# Reading the binding surface of YoeB, edit by edit

A glutamate sits where a strand gives way to a helix, beside a patch of leucines, isoleucines and valines. This is the site on the bacterial endoribonuclease YoeB that an 89-residue minibinder is designed to cover.

Target sequence: MAVLFPPRDDPARLIVLDEQVLADLTYWIRTEPRTAMRIVQLIEHASRDPLQGIGKPEPLKHRGADYWSRRITQEHRLVYLVRSDRVVFIQARYHY

Starting binder: NKKKKKLKKLLSSEESDEEMFELIMEMREEYAGEEDGDEKEEILKQLLLQMNLFLYLFGNAGYEISEVEIEIVKREKNDSIEMVIRLKQ

Modelled complex:
């Protein structure tokens, strides 16, 4: 039964937050808390299924293999690096 | 106890974003208001506040965390700090 349910049942990889993501989250908490909550949601989803899901995940081929982005808003992106055992979140502000 | 009461209210109900923001800013200001003048200690307090704010937000979203570690990562120019989180399965 549980095997038939959606991808949210997938085991999460380790979530690694770089200092820049912590600073970006502090910015969003101060300025637009709903956006901070969306970023938290995007982080959790990416940790379970890094290549598909909410936020229109796109590879960032010019940055290097295994770099991906998801949309926070039209102006802002969540950028992360996918590894076999973890997802490294690099940036949660600006468009790159 | 007032801060704990506010936190329970946020965790247990759908309060406005403005009330949640005010609670988070009160916690941040409490850390920043210490009389210690050591610049390095102040930087560390700000990082701890940022990490605590993330943990509160993550819990508010309903995600359970089983482990949190802080790692110092050596870089070519400057060392950086990474927060490593394991979600409960």
């Amino acid at each position: 039964m549980a095997v038939l349910f959606p991808p949210r049942d997938d085991p999460a990889r380790l979530i690694v937050l770089d200092e820049q993501v912590l600073a970006d989250l502090t910015y969003w908490i101060r300025t637009e808390p709903r956006t901070a909550m969306r970023i938290v949601q995007l982080i959790e989803h990416a940790s379970r299924d890094p290549l598909q899901g909410i936020g229109k995940p796109e590879p960032l081929k010019h940055r290097g293999a295994d770099y991906w982005s998801r949309r926070i808003t039209q102006e802002h992106r969540l950028v992360y690096l996918v590894r076999s055992d973890r997802v490294v979140f690099i940036q949660a502000r600006y468009h790159y | 106890n007032k801060k704990k009461k506010k936190l329970k209210k946020l965790l247990s109900s759908e309060e406005s974003d403005e009330e949640m923001f005010e609670l988070i800013m009160e916690m941040r200001e409490e850390y920043a208001g210490e009389e210690d003048g050591d610049e390095k200690e102040e930087i560390l307090k700000q990082l701890l506040l940022q990490m605590n704010l993330f943990l509160y937000l993550f819990g508010n979203a309903g995600y359970e965390i089983s482990e949190v570690e802080i790692e110092i990562v050596k870089r070519e120019k400057n060392d950086s700090i990474e927060m490593v989180i394991r979600l409960k399965q």

Every structure and binding outcome here is computed, not measured. Edits are always to the binder, and each variant is built on and compared with the working design, the best so far.

## 1. Phe21, Gln50 and Met83

Is Phe21Tyr/Gln50Glu/Met83Leu a good idea or a bad idea for binding?

Result: A bad idea; predicted binding drops. In helix 2, Tyr21 adds target Arg30 to its contact with Pro33. In helix 3, Glu50 trades packing on target Leu22 for a hydrogen bond to Thr26, while Leu83 in strand 2 keeps methionine's contacts. Binder Phe58 also leaves target Ile15, so lost nonpolar packing may be the cost.

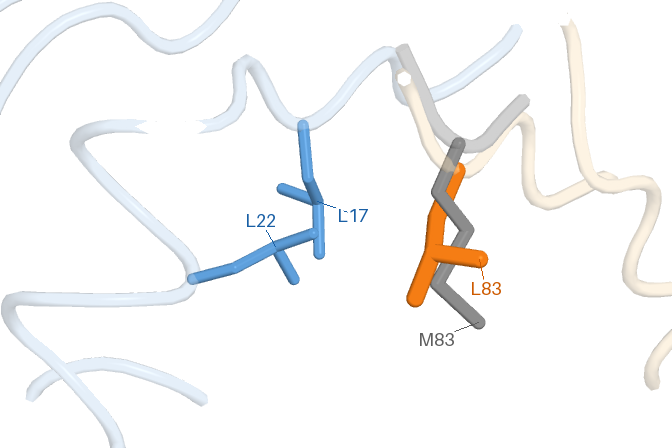
Met83Leu beside target Leu17 and Leu22, with the old side chain gray, the new one orange and target residues blue. Only one of the repeated predictions is pictured each time, with dashes for its possible hydrogen bonds; a bond that most other predictions lack is treated as absent in the text.

## 2. Met51, Phe54 and Phe58

Does Met51Arg/Phe54Tyr/Phe58Leu push affinity up or down?

Result: Down, in the model. All three lie in helix 3, where position 51 has no steady partner before or after. Tyr54 keeps target Leu17, Val40 and Ile43 but loses Leu25. Leu58 gives up Ile15 and Glu44, perhaps because it lacks phenylalanine's reach.

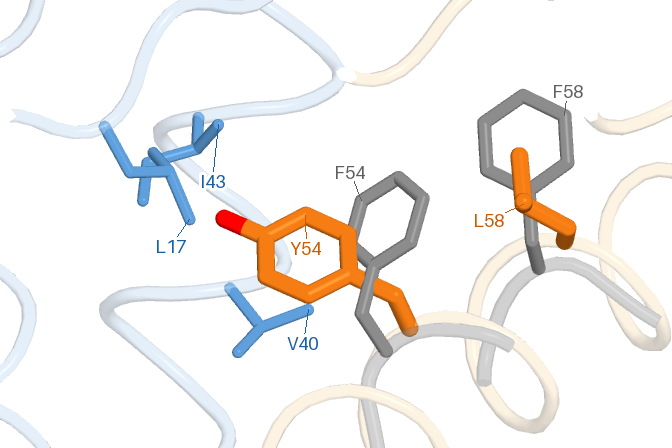
Phe54Tyr/Phe58Leu near target Leu17, Val40 and Ile43, with the old binder laid onto the new pose.

## 3. Met51, Val84 and Arg86

Does Met51Leu/Val84Ile/Arg86Trp hurt or help binding?

Result: It hurts the prediction badly, leaving no reliable binding pose. In strand 2, binder Val84 and Arg86 had rested on target Val16 and Leu14. Bulkier replacements may crowd the paired strands, though no single edit can be blamed.

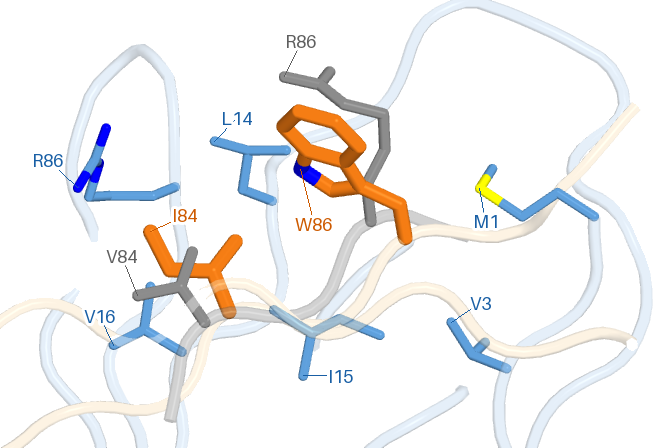
Val84Ile/Arg86Trp near target Leu14, Ile15, Val16 and Arg86.

## 4. Asp17, Tyr63 and Ser80

How about Asp17Val/Tyr63Lys/Ser80Lys: good idea or bad?

Result: Bad; expected binding falls steeply, and the binder cannot be placed with confidence. Valine cannot keep the salt bridge from Asp17, in helix 2, to target Arg34. The lysines replace a loop ring lying on target Glu44 and a small strand residue against Glu19. Charges that look complementary do not rescue this combination.

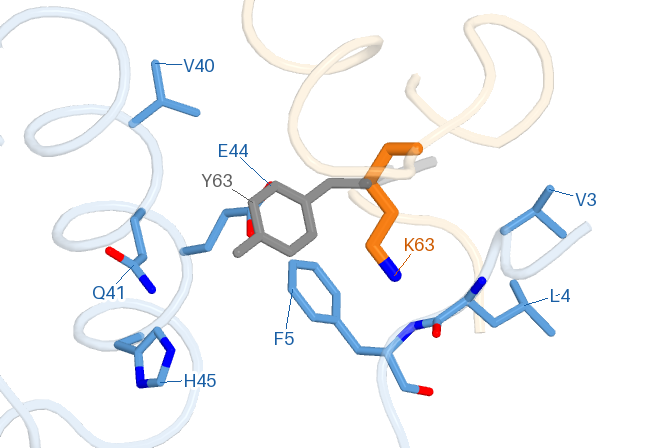
Tyr63Lys near target Val40, Gln41 and Glu44.

## 5. Met51, Tyr63 and Leu87

Would Met51Ile/Tyr63Gln/Leu87Asp move affinity up or down?

Result: Far down, by prediction, with no trustworthy pose. The loop again loses its ring. Leu87, in strand 2, had packed on target Ala12 and Ile15, and an aspartate there would plausibly be costly to bury.

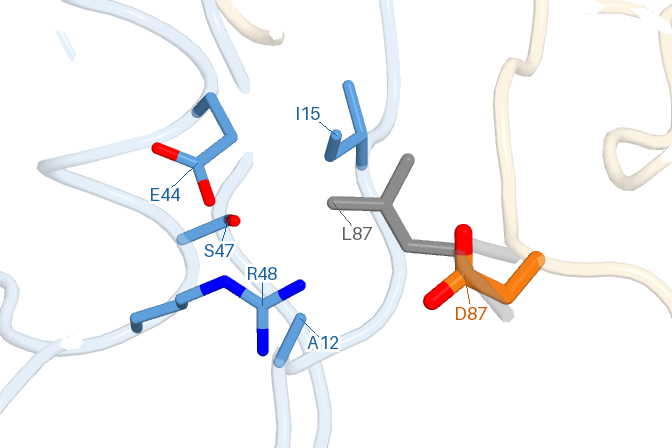
Leu87Asp near target Ala12, Ile15 and Glu44, with the variant laid onto the earlier pose.

## 6. Arg28, Met51 and Leu87

Will Arg28Lys/Met51Tyr/Leu87Arg hurt or help?

Result: It is predicted to hurt greatly, and the docking becomes uncertain. Lys28 retains a positive charge in the loop that lay close to target Arg30, and Tyr51 adds bulk to helix 3. Position 87 has now fared poorly with either charge, hinting that it needs a nonpolar side chain, although other edits came along both times.

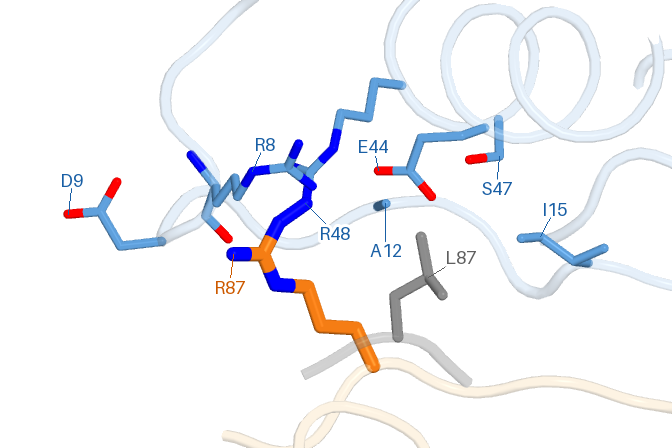
Leu87Arg near target Ala12, Ile15, Glu44 and Arg48.

## 7. Ile81, Ile85 and Gln89

Good idea or bad idea: Ile81Val/Ile85Tyr/Gln89Glu?

Result: Bad; modelled binding is far weaker, with no convincing pose. Binder Ile81 and Ile85 had made backbone hydrogen bonds to target Glu19 and Ile15, while terminal Gln89 had no steady partner. Ile85 also packed on Ile15, where a large tyrosine might disrupt the strand pairing.

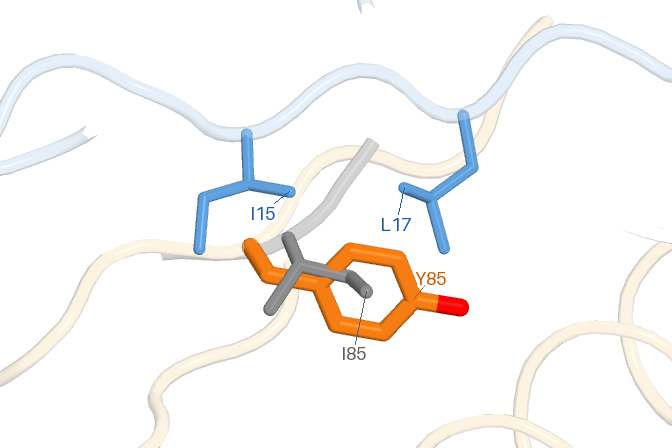
Ile85Tyr beside target Ile15 and Leu17.

## 8. Glu82

Which way does Glu82Ala push affinity, up or down?

Result: Up, the model says. This strand 2 glutamate packed on target Val16 but sat close to the like charge of Asp18. Alanine rests against Asp18, and relief of that repulsion probably explains the gain. Binder Leu47 now meets target Glu19 and binder Glu71 forms a salt bridge with target Arg86, while contacts with target Pro33 and Met37 and a backbone bond to Glu19 fall away. The edit is carried forward.

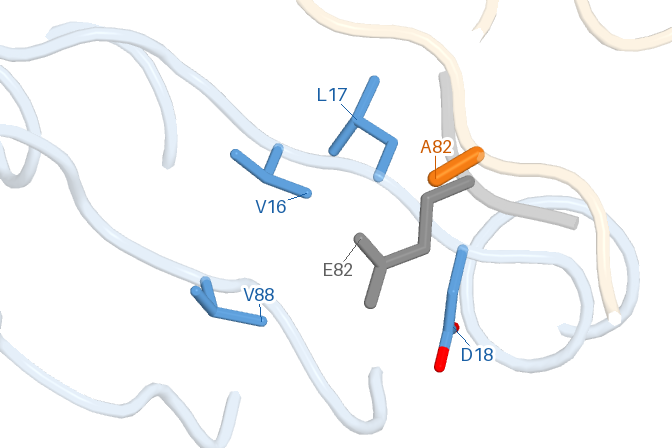
Glu82Ala near target Val16 and Asp18.

## 9. Phe54, Ile81 and Ala82

Does Phe54Ala/Ile81Val/Ala82Arg hurt or help the binder?

Result: It helps predicted binding. Arg82 forms a salt bridge with target Asp18 and packs on Val16, and Val81 restores the backbone pairing with Glu19. Ala54 only grazes the nonpolar patch its ring once covered, but binder Phe58 gains target Ile43 and Met83 gains Leu17 and Leu22. The credit cannot be divided, and all three edits join the working design.

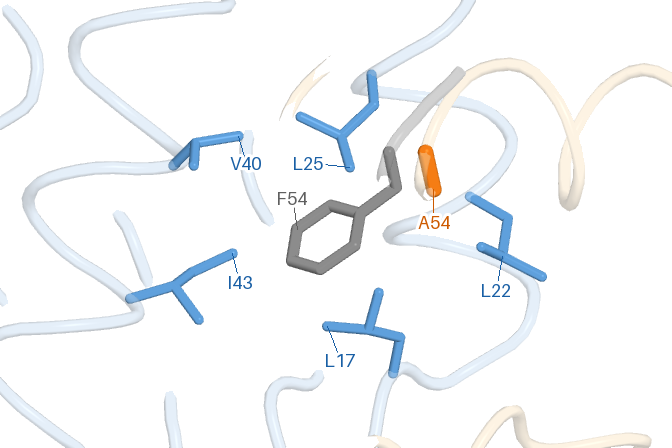
Phe54Ala facing target Leu17, Leu22, Leu25, Val40 and Ile43.

## 10. Phe58, Met83 and Arg86

Is Phe58Leu/Met83Phe/Arg86Glu a good or a bad move?

Result: Bad; computed affinity drops sharply. Leu58 keeps target Val40 but loses Ile15 and Ile43. Phe83 retains the backbone bond to target Leu17 without packing against it, and Glu86 still lies on Leu14. Thinner packing in the nonpolar center is a likely cause.

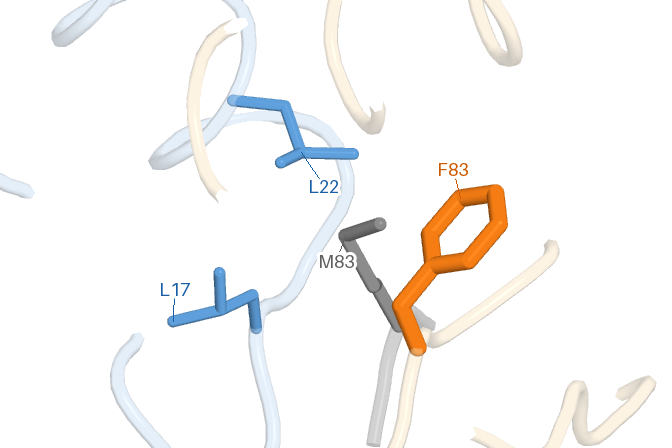
Met83Phe beside target Leu17 and Leu22.

## 11. Leu47, Leu53 and Ala54

Up or down: where does Leu47Phe/Leu53Val/Ala54Gly take affinity?

Result: Down, as modelled. Along helix 3, Phe47 gains a firmer contact with target Leu22, but the shorter Val53 loses Thr26 and keeps only Ile29. Gly54 gives up alanine's light contacts, and glycine may also loosen the helix.

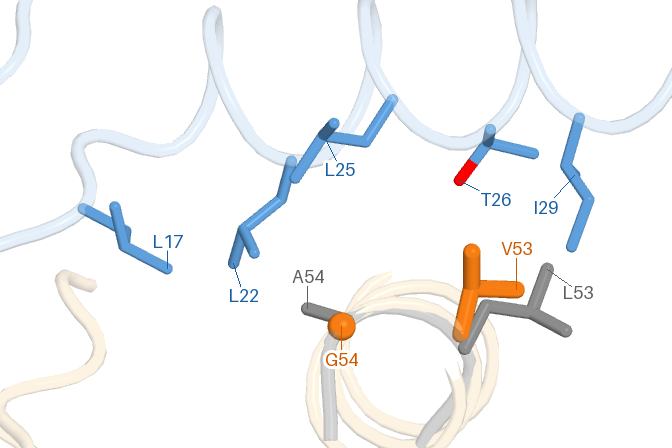
Leu53Val/Ala54Gly near target Leu22, Leu25, Thr26 and Ile29.

## 12. Phe58

Does Phe58Pro hurt or help?

Result: It hurts predicted binding severely, and no dependable pose remains. The ring had packed on target Ile15, Val40 and Ile43. Proline offers much less surface and lacks the backbone NH a helix uses, so both packing and local shape probably suffer.

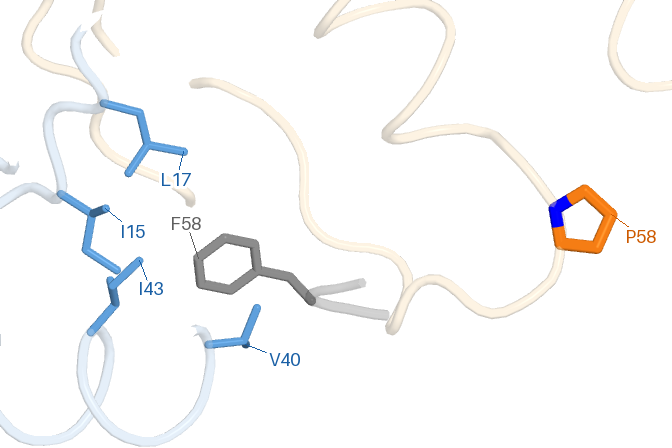
Phe58Pro near target Ile15, Val40 and Ile43, with the variant laid onto the earlier pose.

## 13. Leu57, Ala61 and Tyr63

Would Leu57Phe/Ala61Leu/Tyr63Arg be a good idea or a bad one?

Result: A bad one; expected binding is much weaker. In helix 3, Phe57 trades target Leu25 for Met37, while nearby Leu61 packs on Val40, Gln41 and Glu44. Arg63 forms a salt bridge with target Glu44 but loses Val40 and approaches the like-charged Arg48. The pose shifts and binder Phe58 leaves target Ile43, suggesting that the added bulk unseats the helix.

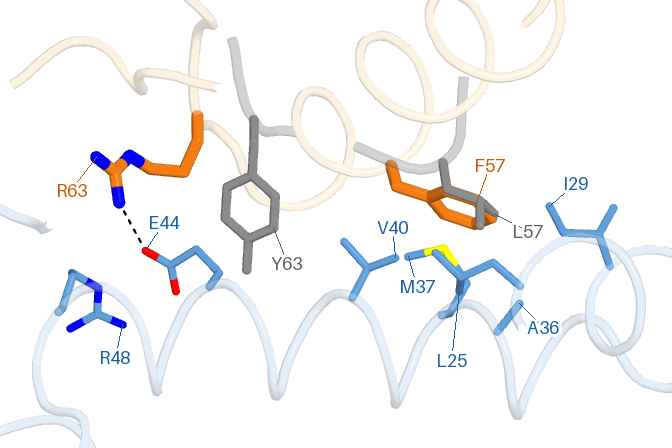
Leu57Phe/Tyr63Arg near target Met37, Val40, Glu44 and Arg48.

## 14. Val73

Does Val73Ile send affinity up or down?

Result: Neither direction, the prediction suggests. This strand 1 position has no steady target contact with either side chain, and both are branched residues that suit a strand. The working design keeps valine.

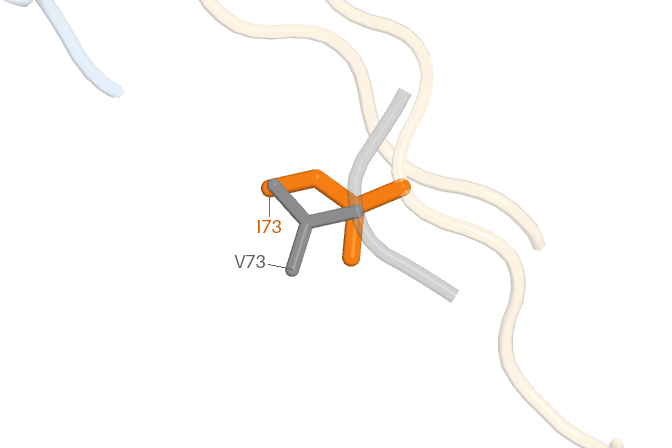
Val73Ile, with no target residue close enough to draw.

## 15. Leu47, Gln50 and Val81

Is Leu47His/Gln50Lys/Val81Ile a help or a hindrance?

Result: Neither; modelled binding stays about level. His47 gains a hydrogen bond to target Glu19, while Ile81 keeps its backbone bonds to that residue but stops packing on it. Lys50 merely brushes target Leu22, which binder Met51 and Met83 also leave. Gains and losses may cancel, and the edits are not kept.

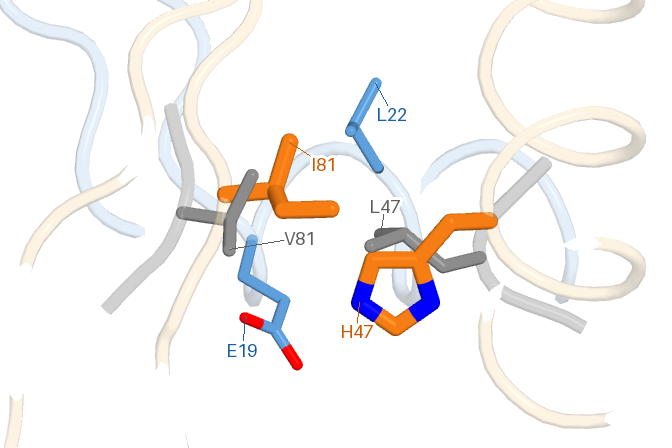
Leu47His/Val81Ile near target Glu19 and Leu22.

## 16. Tyr63

And Tyr63Asp: good idea or bad?

Result: Bad; predicted affinity plunges. The loop loses its packing on target Val40 and sets a negative charge beside Glu44. Repulsion probably contributes, but variants carrying lysine, glutamine or arginine here also fared very poorly, so the missing ring may be the common problem.

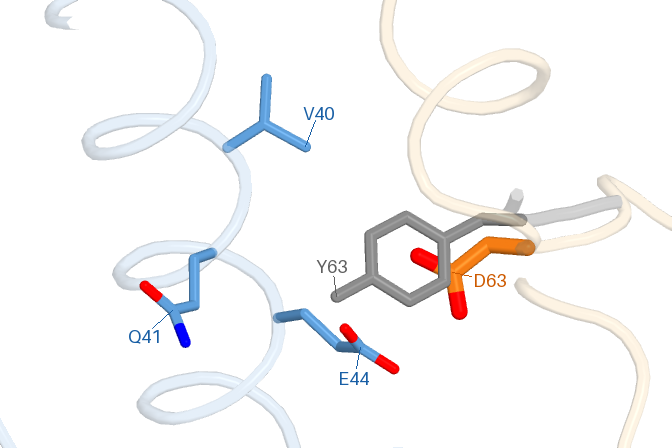
Tyr63Asp near target Val40, Gln41 and Glu44.

## 17. Leu57, Met83 and Gln89

Does Leu57Ala/Met83Leu/Gln89Asn raise or lower affinity?

Result: Neither, as computed. Ala57 only skims the target helices where leucine packed on Leu25, Ile29, Ala36 and Val40. Leu83 preserves methionine's contacts, and Asn89 stays peripheral. Binder Phe58 loses target Ile15, perhaps offset as Leu47 settles on target Glu19 and binder Arg86 hydrogen-bonds to the backbone of target Ala12. The working design is unchanged.

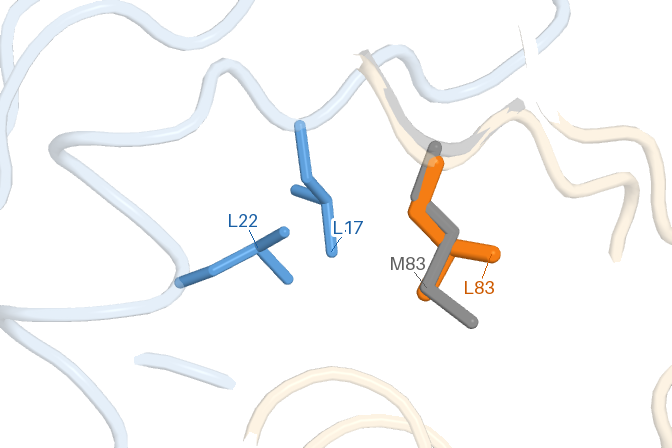
Met83Leu next to target Leu17 and Leu22.

## 18. Gln50, Phe58 and Gln89

Would Gln50His/Phe58Tyr/Gln89Trp hurt or help binding?

Result: It hurts heavily in the model, which finds no credible pose. Gln50 had packed on target Leu22, and Gln89 made only glancing contacts. Tyr58 would bring a hydroxyl into a nonpolar spot, a plausible penalty, though the other edits may share the blame.

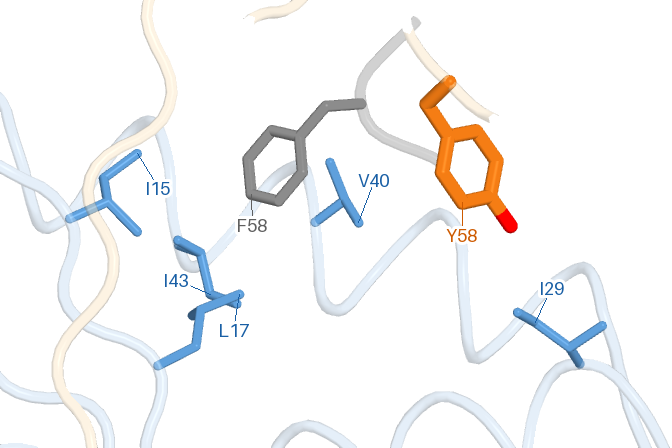
Phe58Tyr near target Ile15, Val40 and Ile43, with the variant laid onto the earlier pose.

## 19. Ile43, Leu57 and Met83

Is Ile43Lys/Leu57Ala/Met83Leu a good idea or a bad idea?

Result: A good idea; predicted affinity rises. Binder Ile43, in helix 3, had no steady partner, but lysine reaches target Glu19 and forms a salt bridge. Ala57 again touches lightly, and Leu83 holds target Leu17 and Leu22. That pair gave no gain alongside Gln89Asn in variant 17, which points to the lysine, though it is never tested alone. All three edits are kept.

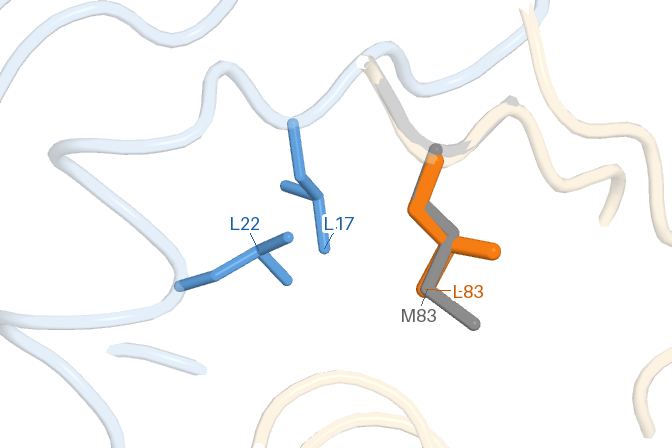
Met83Leu against target Leu17 and Leu22.

## What does YoeB want from a binder?

The best design overall is variant 19, which differs from the start by Ile43Lys/Phe54Ala/Leu57Ala/Ile81Val/Glu82Arg/Met83Leu. Its predicted binding is far better, and its interface is modelled with confidence.

Final binder: NKKKKKLKKLLSSEESDEEMFELIMEMREEYAGEEDGDEKEEKLKQLLLQMNLALYAFGNAGYEISEVEIEIVKREKNDSVRLVIRLKQ

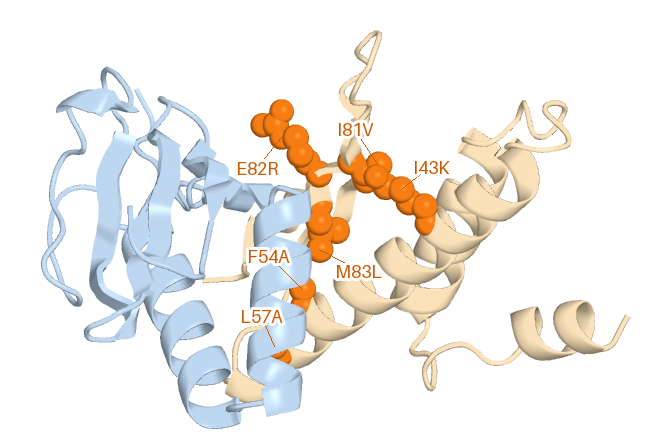
The final complex, with the target pale blue, the binder pale orange and side chains changed from the start as orange spheres.

The predictions favor a binder strand that pairs with the target's backbone at Ile15 and Leu17. Moderate nonpolar side chains suit binder positions 81, 83, 85 and 87, covering target Ile15, Leu17 and Leu22 and touching Glu19.

They also favor two rings: binder Phe58 on target Val40 and Ile43, and Tyr63 on Val40 and Glu44. Alanine is enough at binder positions 54 and 57 in this design. At the acidic edge, the best model places binder Arg82 against target Asp18 and binder Lys43 against Glu19.

The predictions argue against acidic side chains at binder positions 82 and 63, and against replacing either ring. Less certainly, since these edits came in groups, they discourage charge at 87, glycine at 54, and extra bulk at 57, 61 or along the paired strand.